The starting design is an antibody Fv directed at the cell shape determination protein CcmA from Gammaproteobacteria.

Target sequence: MSIEHGKIEGDIEITSEFKMHGMFTGNVTVKQGGHLILHGMAAKSLTVEPGAVVEVPGMVTGNVVNNGGTLHIAGTVSGQVIENSGETNISENAALG

Starting design: VH: QVQLVQSGAEVKKPGASVKLSCKASGYTFTDYLMHWVRQAPGQSLEWLGWIFPDNGVTQYSQKFQDRVTITRDTSARTSYMELSSLRSGDTAVYFCARENFDLSHGAFDYWGKGTLVTVSS VL: DIQMTQSPDSLAVSLGERATINCKSSQSLDEPGLDDSFLAWYQQKPGQPPKVLIYWGSNRASGVPDRFSASGSGTDFTLTISSLQAADVAVYYCHQYLSYPWTFGQGTKVEIK

All structures and effects are computational predictions, and none has been confirmed by experiment. Numbering is sequential along each chain. Binder residues are marked HC (heavy chain) or LC (light chain), and unmarked residues belong to the target.

The heavy chain covers a methionine-rich surface: HC L33 and HC W50 rest on M59, HC F52 on M23, M41, A43 and T61, and HC F101 on G22 and M23. The light chain gathers around P57 and forms hydrogen bonds to H39, T76, S91 and N93. This design is the first parent, and only a variant that improves on the parent replaces it.

## Variant 1

HC D31Y/LC L34E replaces an aspartate salt-bridged to K7 and a leucine resting on E55 and H72. The predicted effect is negative. HC Y31 only grazes K7 and M23, while LC E34 pairs with K19 and hydrogen-bonds to H21. The pose shifts and HC H105 leaves G58 and M59, so the new polar contacts may not repay those displaced.

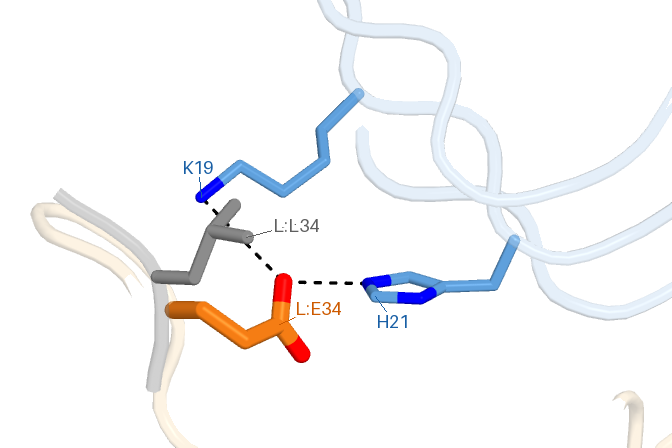
LC L34E near K19 and H21, with the parent overlaid on the new pose (old side chain gray, new orange, target residues blue). The close-ups each come from a single predicted structure, whose polar contacts are dashed; the text follows the consensus of the predictions, so the two can differ.

## Variant 2

LC E31S shortens a glutamate that lies against A74 and hydrogen-bonds to S91 and N93. This has a negative predicted effect. The serine merely brushes H39 and P57, and LC W56 loses P57. Serine may be too small for this site.

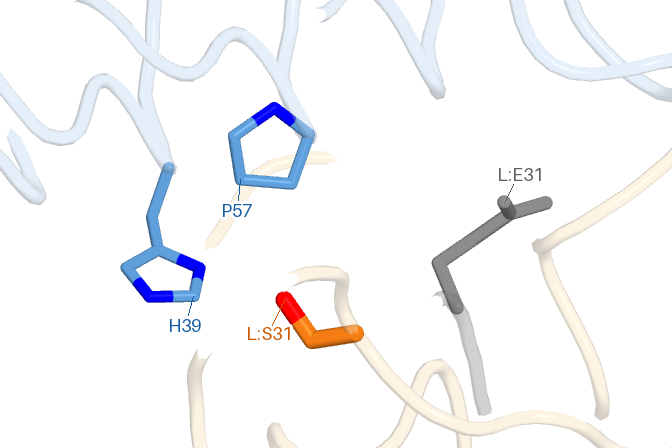
LC E31S near H39 and P57, with the parent overlaid on the new pose.

## Variant 3

The mutations are HC L33F/N55S/H105K and LC D36N. In the parent, HC L33 touches M59, HC N55 skims T61, HC H105 meets G58, M59 and the H39 backbone, and LC D36 bonds to K19 and H39. Together their predicted effect is negative. HC F33 adds M41 and HC K105 bonds to the P57 backbone, but HC S55 and LC N36 make little contact. The lost salt bridge is one possible cause among several.

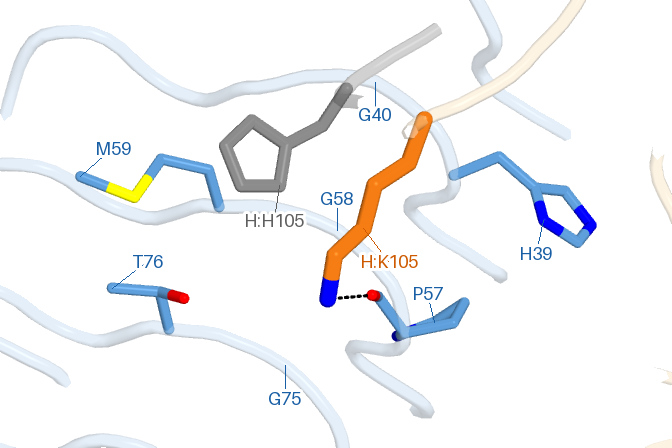
HC H105K among H39, G40, P57, G58 and M59.

## Variant 4

LC F38W enlarges a ring that sits on P57. The predicted effect is negative. Tryptophan keeps that contact and HC N55 gains a bond to T61, but HC D102 loses H5, HC H105 loses G58 and LC L34 loses E55. The added bulk plausibly unsettles neighboring loops.

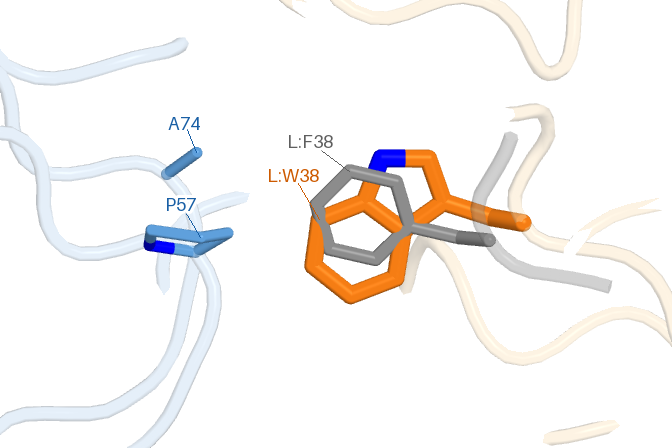
LC F38W beside P57 and A74.

## Variant 5

HC D102Y/L103D/H105F is combined with LC F38Y. Beforehand, HC D102 makes only a backbone hydrogen bond to H5, HC L103 has no stable contact, HC H105 meets H39, G58 and M59, and LC F38 covers P57. The predicted effect is positive, and all four mutations enter the parent.

HC Y102 keeps the backbone bond and spreads over G6, G22 and M23. Glycines leave the backbone exposed, which probably suits a flat ring. HC F105 retains G58, HC D103 stays unengaged and LC Y38 makes only light contact, while LC D36 loses its bonds to K19 and H39. This variant alone cannot assign credit.

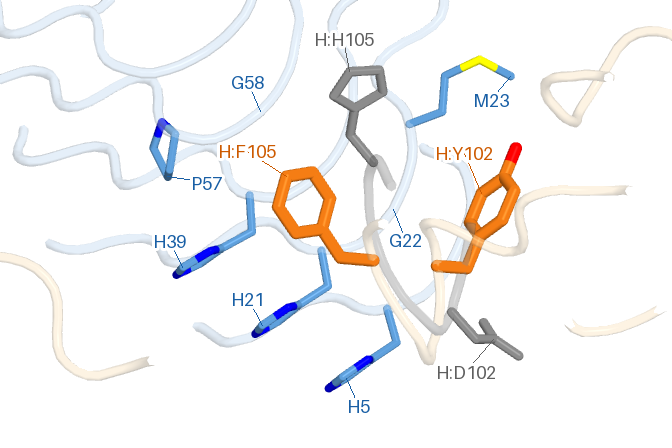
HC D102Y/H105F with H5, G22, M23, H39 and G58.

## Variant 6

LC E31S is applied to the new parent, where the glutamate hydrogen-bonds to H72 and S91 and touches A74. Again the predicted effect is negative. Serine holds no lasting contact and LC L98 loses N93, consistent with a very small residue supporting this edge poorly.

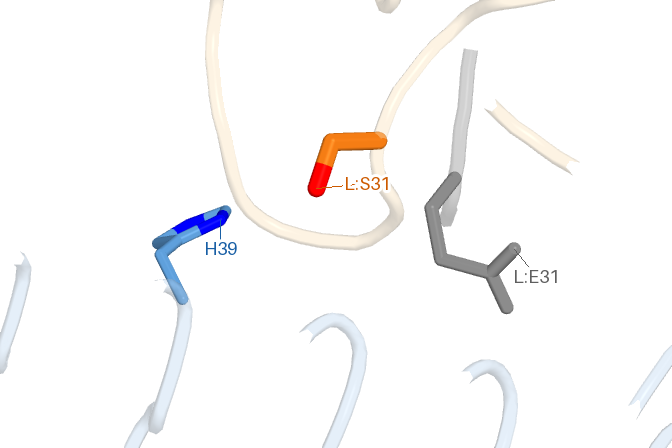
LC E31S near H39, with the parent overlaid on the new pose.

## Variant 7

HC Y102D restores aspartate in place of the ring covering G6, G22 and M23. The reversion has a negative predicted effect. The backbone bond to H5 survives, but the ring's packing disappears. This single mutation shows that tyrosine contributes here, probably by covering the glycine-rich surface.

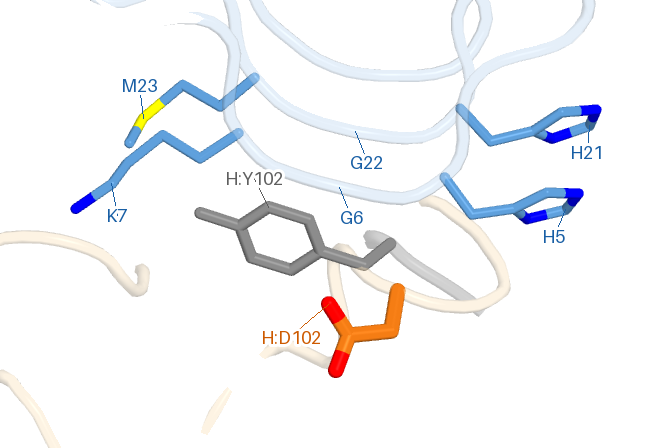
HC Y102D beside H5, G6, G22 and M23.

## Variant 8

HC F101S/F105Y accompanies LC Y38I/L98P. In the parent, HC F101 nestles against G22, M23, G40 and M41, HC F105 touches G58, LC Y38 skims P57 and A74, and LC L98 meets N93. The predicted effect is strongly negative. No reliable pose emerges, so new contacts cannot be read. Losing the HC F101 ring or constraining a loop with proline could each contribute.

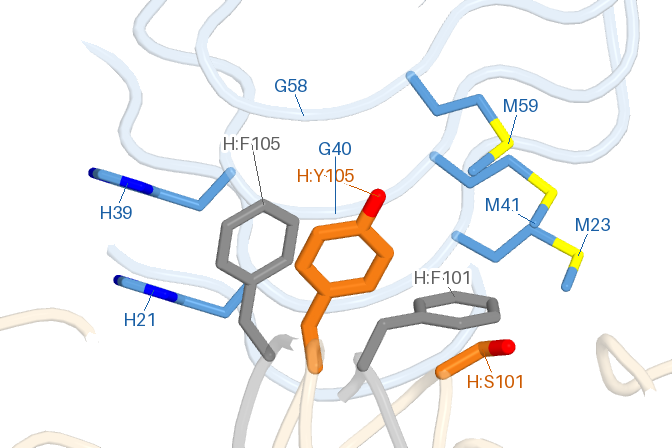
HC F101S/F105Y with M23, G40, M41, G58 and M59.

## Variant 9

LC D30Y/D36E changes two aspartates, the first without a stable target contact and the second only grazing H39. The predicted effect is positive, and both are carried forward. LC Y30 is likewise unengaged and LC E36 still only grazes H39, so the contacts do not explain the gain.

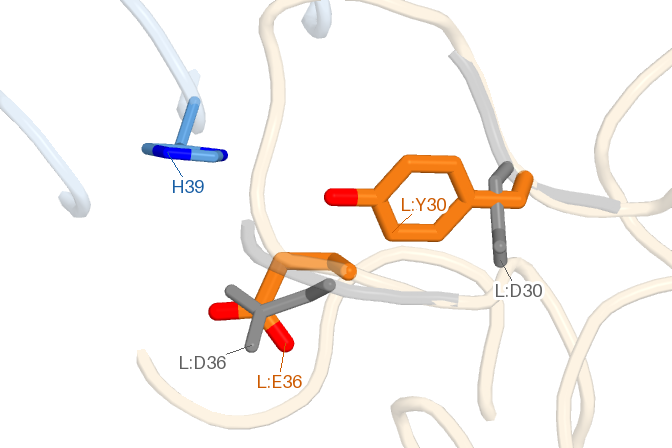
LC D30Y/D36E near H39.

## Variant 10

HC F52I/Y102F alters the ring on M23, M41 and A43 and the ring on G6, G22 and M23. The pair has a strongly negative predicted effect. HC F102 still covers G6 and M23, whereas HC I52 scarcely reaches M41, M59 and T61, and HC N55 loses its bond to T61. Poorer methionine packing at HC position 52 seems the likelier cause, although it is not isolated.

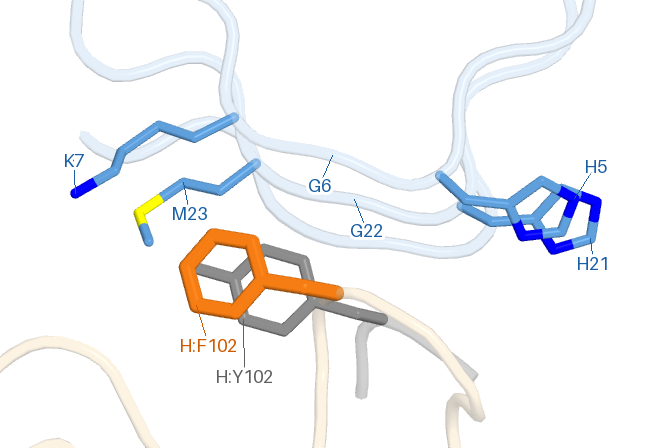
HC Y102F beside G6, K7, G22 and M23.

## Variant 11

LC E31T replaces the glutamate that contacts H72, A74 and S91. The predicted effect is neutral, and the parent stays. Threonine makes no persistent contact, so the glutamate's hydrogen bonds appear dispensable in this parent. The contacts do not explain why serine fares worse in earlier parents.

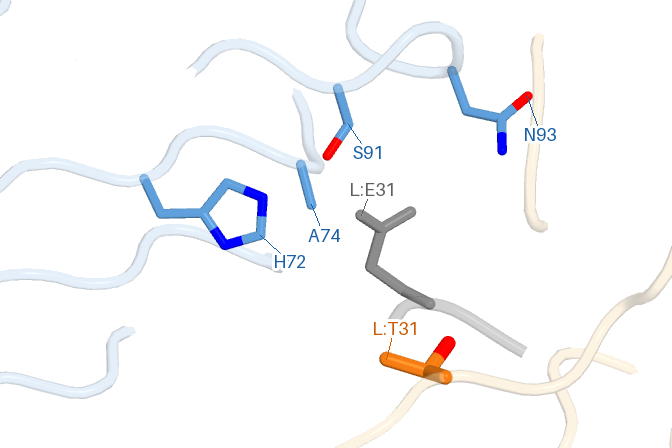
LC E31T with H72, A74, S91 and N93.

## Variant 12

HC F52L/F101W changes both phenylalanines on M23 and M41, while LC L34Y/Y38T changes a leucine resting on P57 and a tyrosine just reaching it. The predicted effect is strongly negative. HC L52 and HC W101 each keep only M41, and LC T38 is out of contact. New bonds, including one from LC Y34 to the P57 backbone, apparently cannot offset the packing lost around M23.

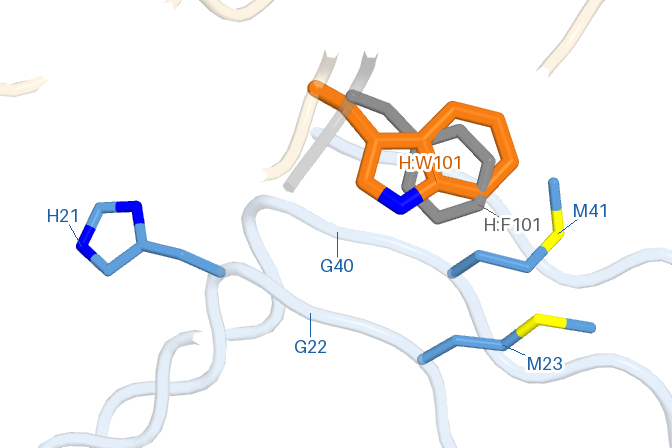
HC F101W among H21, G22, M23, G40 and M41.

## Variant 13

HC F101P/Y102E removes adjacent rings that together cover G6, G22, M23, G40 and M41. A negative predicted effect follows. Proline only brushes H5 and G22, and glutamate makes just a backbone bond to H5. HC S104 gains contacts with H21 and G40, which may partly cushion the loss of aromatic packing.

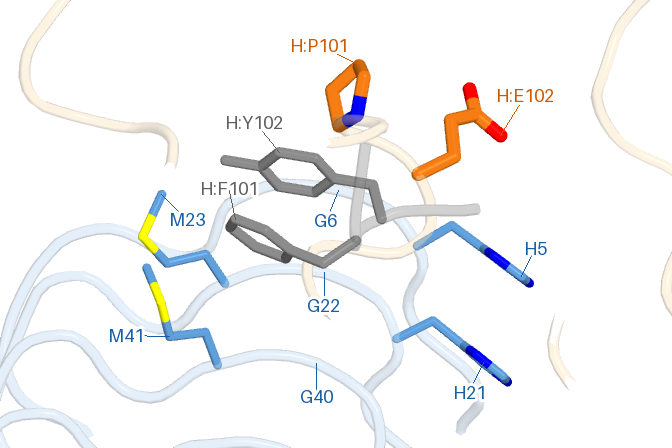
HC F101P/Y102E with H5, G6, G22, M23, G40 and M41.

## Variant 14

HC F101L puts an aliphatic side chain in place of the ring on G22, M23, G40 and M41. Its predicted effect is strongly negative. Leucine retains only M41, which HC L33 no longer touches. Hydrophobicity alone thus seems insufficient: a flat ring probably fits against these glycines in a way that a branched chain cannot.

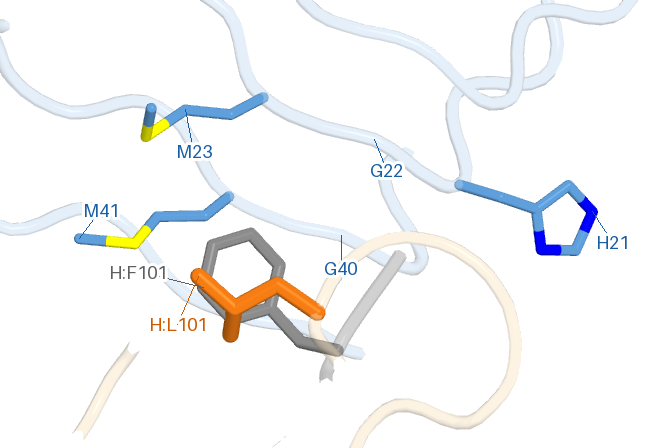
HC F101L among H21, G22, M23, G40 and M41.

## Variant 15

HC Y102F/F105Q is joined by LC E31L/L34Y. The original HC residues cover G6, G22, M23 and G58, and the LC residues contact H72, A74, S91 and P57. Overall the predicted effect is neutral, leaving the parent in place. HC F102 keeps the ring's packing and adds K7, suggesting that the hydroxyl is not essential. HC Q105 bonds to the H39 backbone and LC Y34 to E55, while LC L31 makes only glancing contact, so gains and losses may cancel.

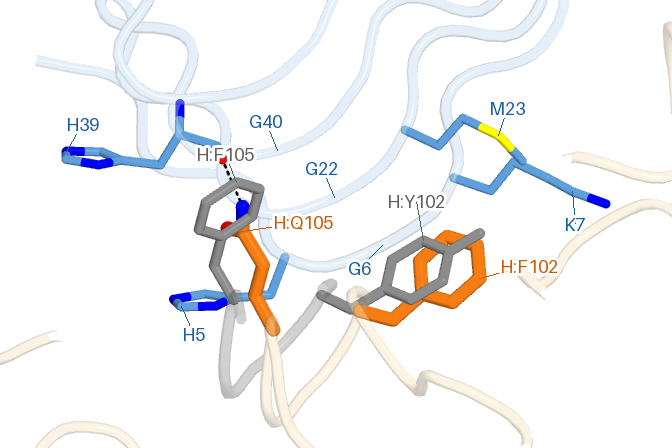
HC Y102F/F105Q with G6, K7, G22, M23 and H39.

## Variant 16

HC F52I/F101M makes both phenylalanines on M23 and M41 nonaromatic. The predicted effect is strongly negative. The binder cannot be placed with confidence, so the cause is uncertain, but the result agrees with earlier replacements of these rings.

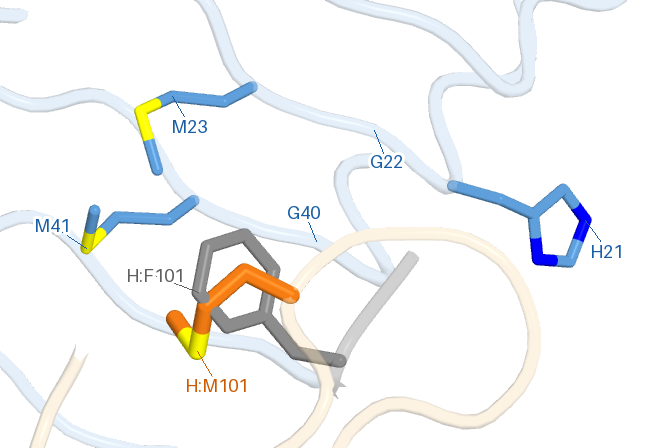
HC F101M with H21, G22, M23, G40 and M41.

## Variant 17

HC F52L/F101Q replaces the same two rings, and LC L34W/Y100F changes the leucine on P57 and a tyrosine that bonds to T76 and touches A95. Here too the predicted effect is strongly negative. HC L52 keeps M41 and A43, and HC Q101 only M41. LC W34 extends to I37 and H39, while LC F100 touches T76 and A95 without the hydrogen bond. Broader light-chain contact seems unable to make up for both HC positions leaving M23.

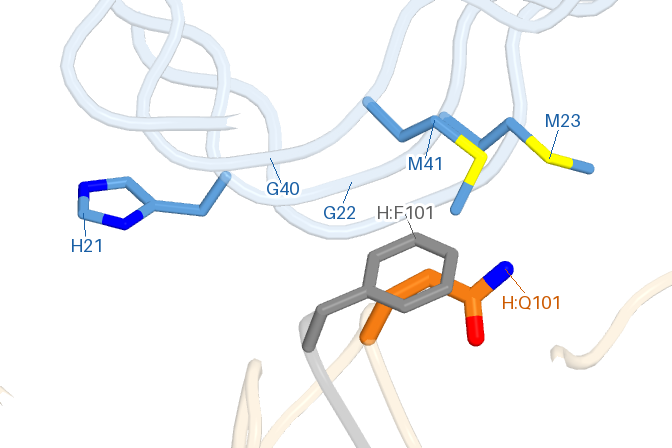
HC F101Q among H21, G22, M23, G40 and M41.

## Variant 18

HC D54G removes a side chain with no stable target contact. The predicted effect is positive, and the mutation is kept. Glycine is also out of contact, but nearby HC V57 now meets T61 and LC E31 bonds to N93, while HC F52 loses A43 and LC Q27 loses N93. The benefit is probably indirect, perhaps because glycine lets the loop settle differently.

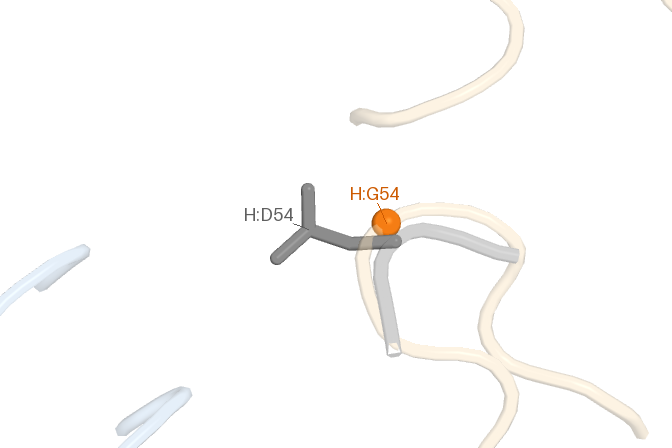
HC D54G, with no target residue close enough to be drawn.

## Final design and target preferences

Variant 18 is the best design, carrying HC D54G/D102Y/L103D/H105F and LC D30Y/D36E/F38Y. Relative to the start, the combined predicted effect is strongly positive, and the interface is modelled with confidence.

Final design: VH: QVQLVQSGAEVKKPGASVKLSCKASGYTFTDYLMHWVRQAPGQSLEWLGWIFPGNGVTQYSQKFQDRVTITRDTSARTSYMELSSLRSGDTAVYFCARENFYDSFGAFDYWGKGTLVTVSS VL: DIQMTQSPDSLAVSLGERATINCKSSQSLYEPGLDESYLAWYQQKPGQPPKVLIYWGSNRASGVPDRFSASGSGTDFTLTISSLQAADVAVYYCHQYLSYPWTFGQGTKVEIK

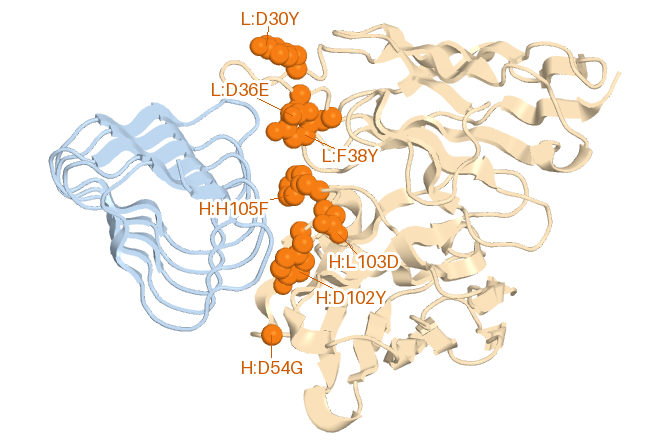
The final complex, with the target pale blue, the binder pale orange and side chains that differ from the start as orange spheres.

The predictions favor aromatic rings over the target's glycine and methionine patch of G6, G22, M23, G40 and M41. Single mutations support phenylalanine at HC 101 and tyrosine at HC 102, where phenylalanine may also serve. Phenylalanine appears preferred at HC 52 too, although that position changes only alongside others. Around this core, the best design retains hydrophobic HC L33 and HC W50 on M59, the salt bridge from HC D31 to K7, and hydrogen bonds from HC N55 to T61 and LC Y100 to T76, none of them tested alone.

At the margins, the predictions favor glycine at HC 54 and the LC Y30/E36 pair, and they accept glutamate or threonine at LC 31. They disfavor serine at LC 31, tryptophan at LC 38 and, above all, exchanging the core rings for aliphatic or polar side chains, even when new contacts form elsewhere.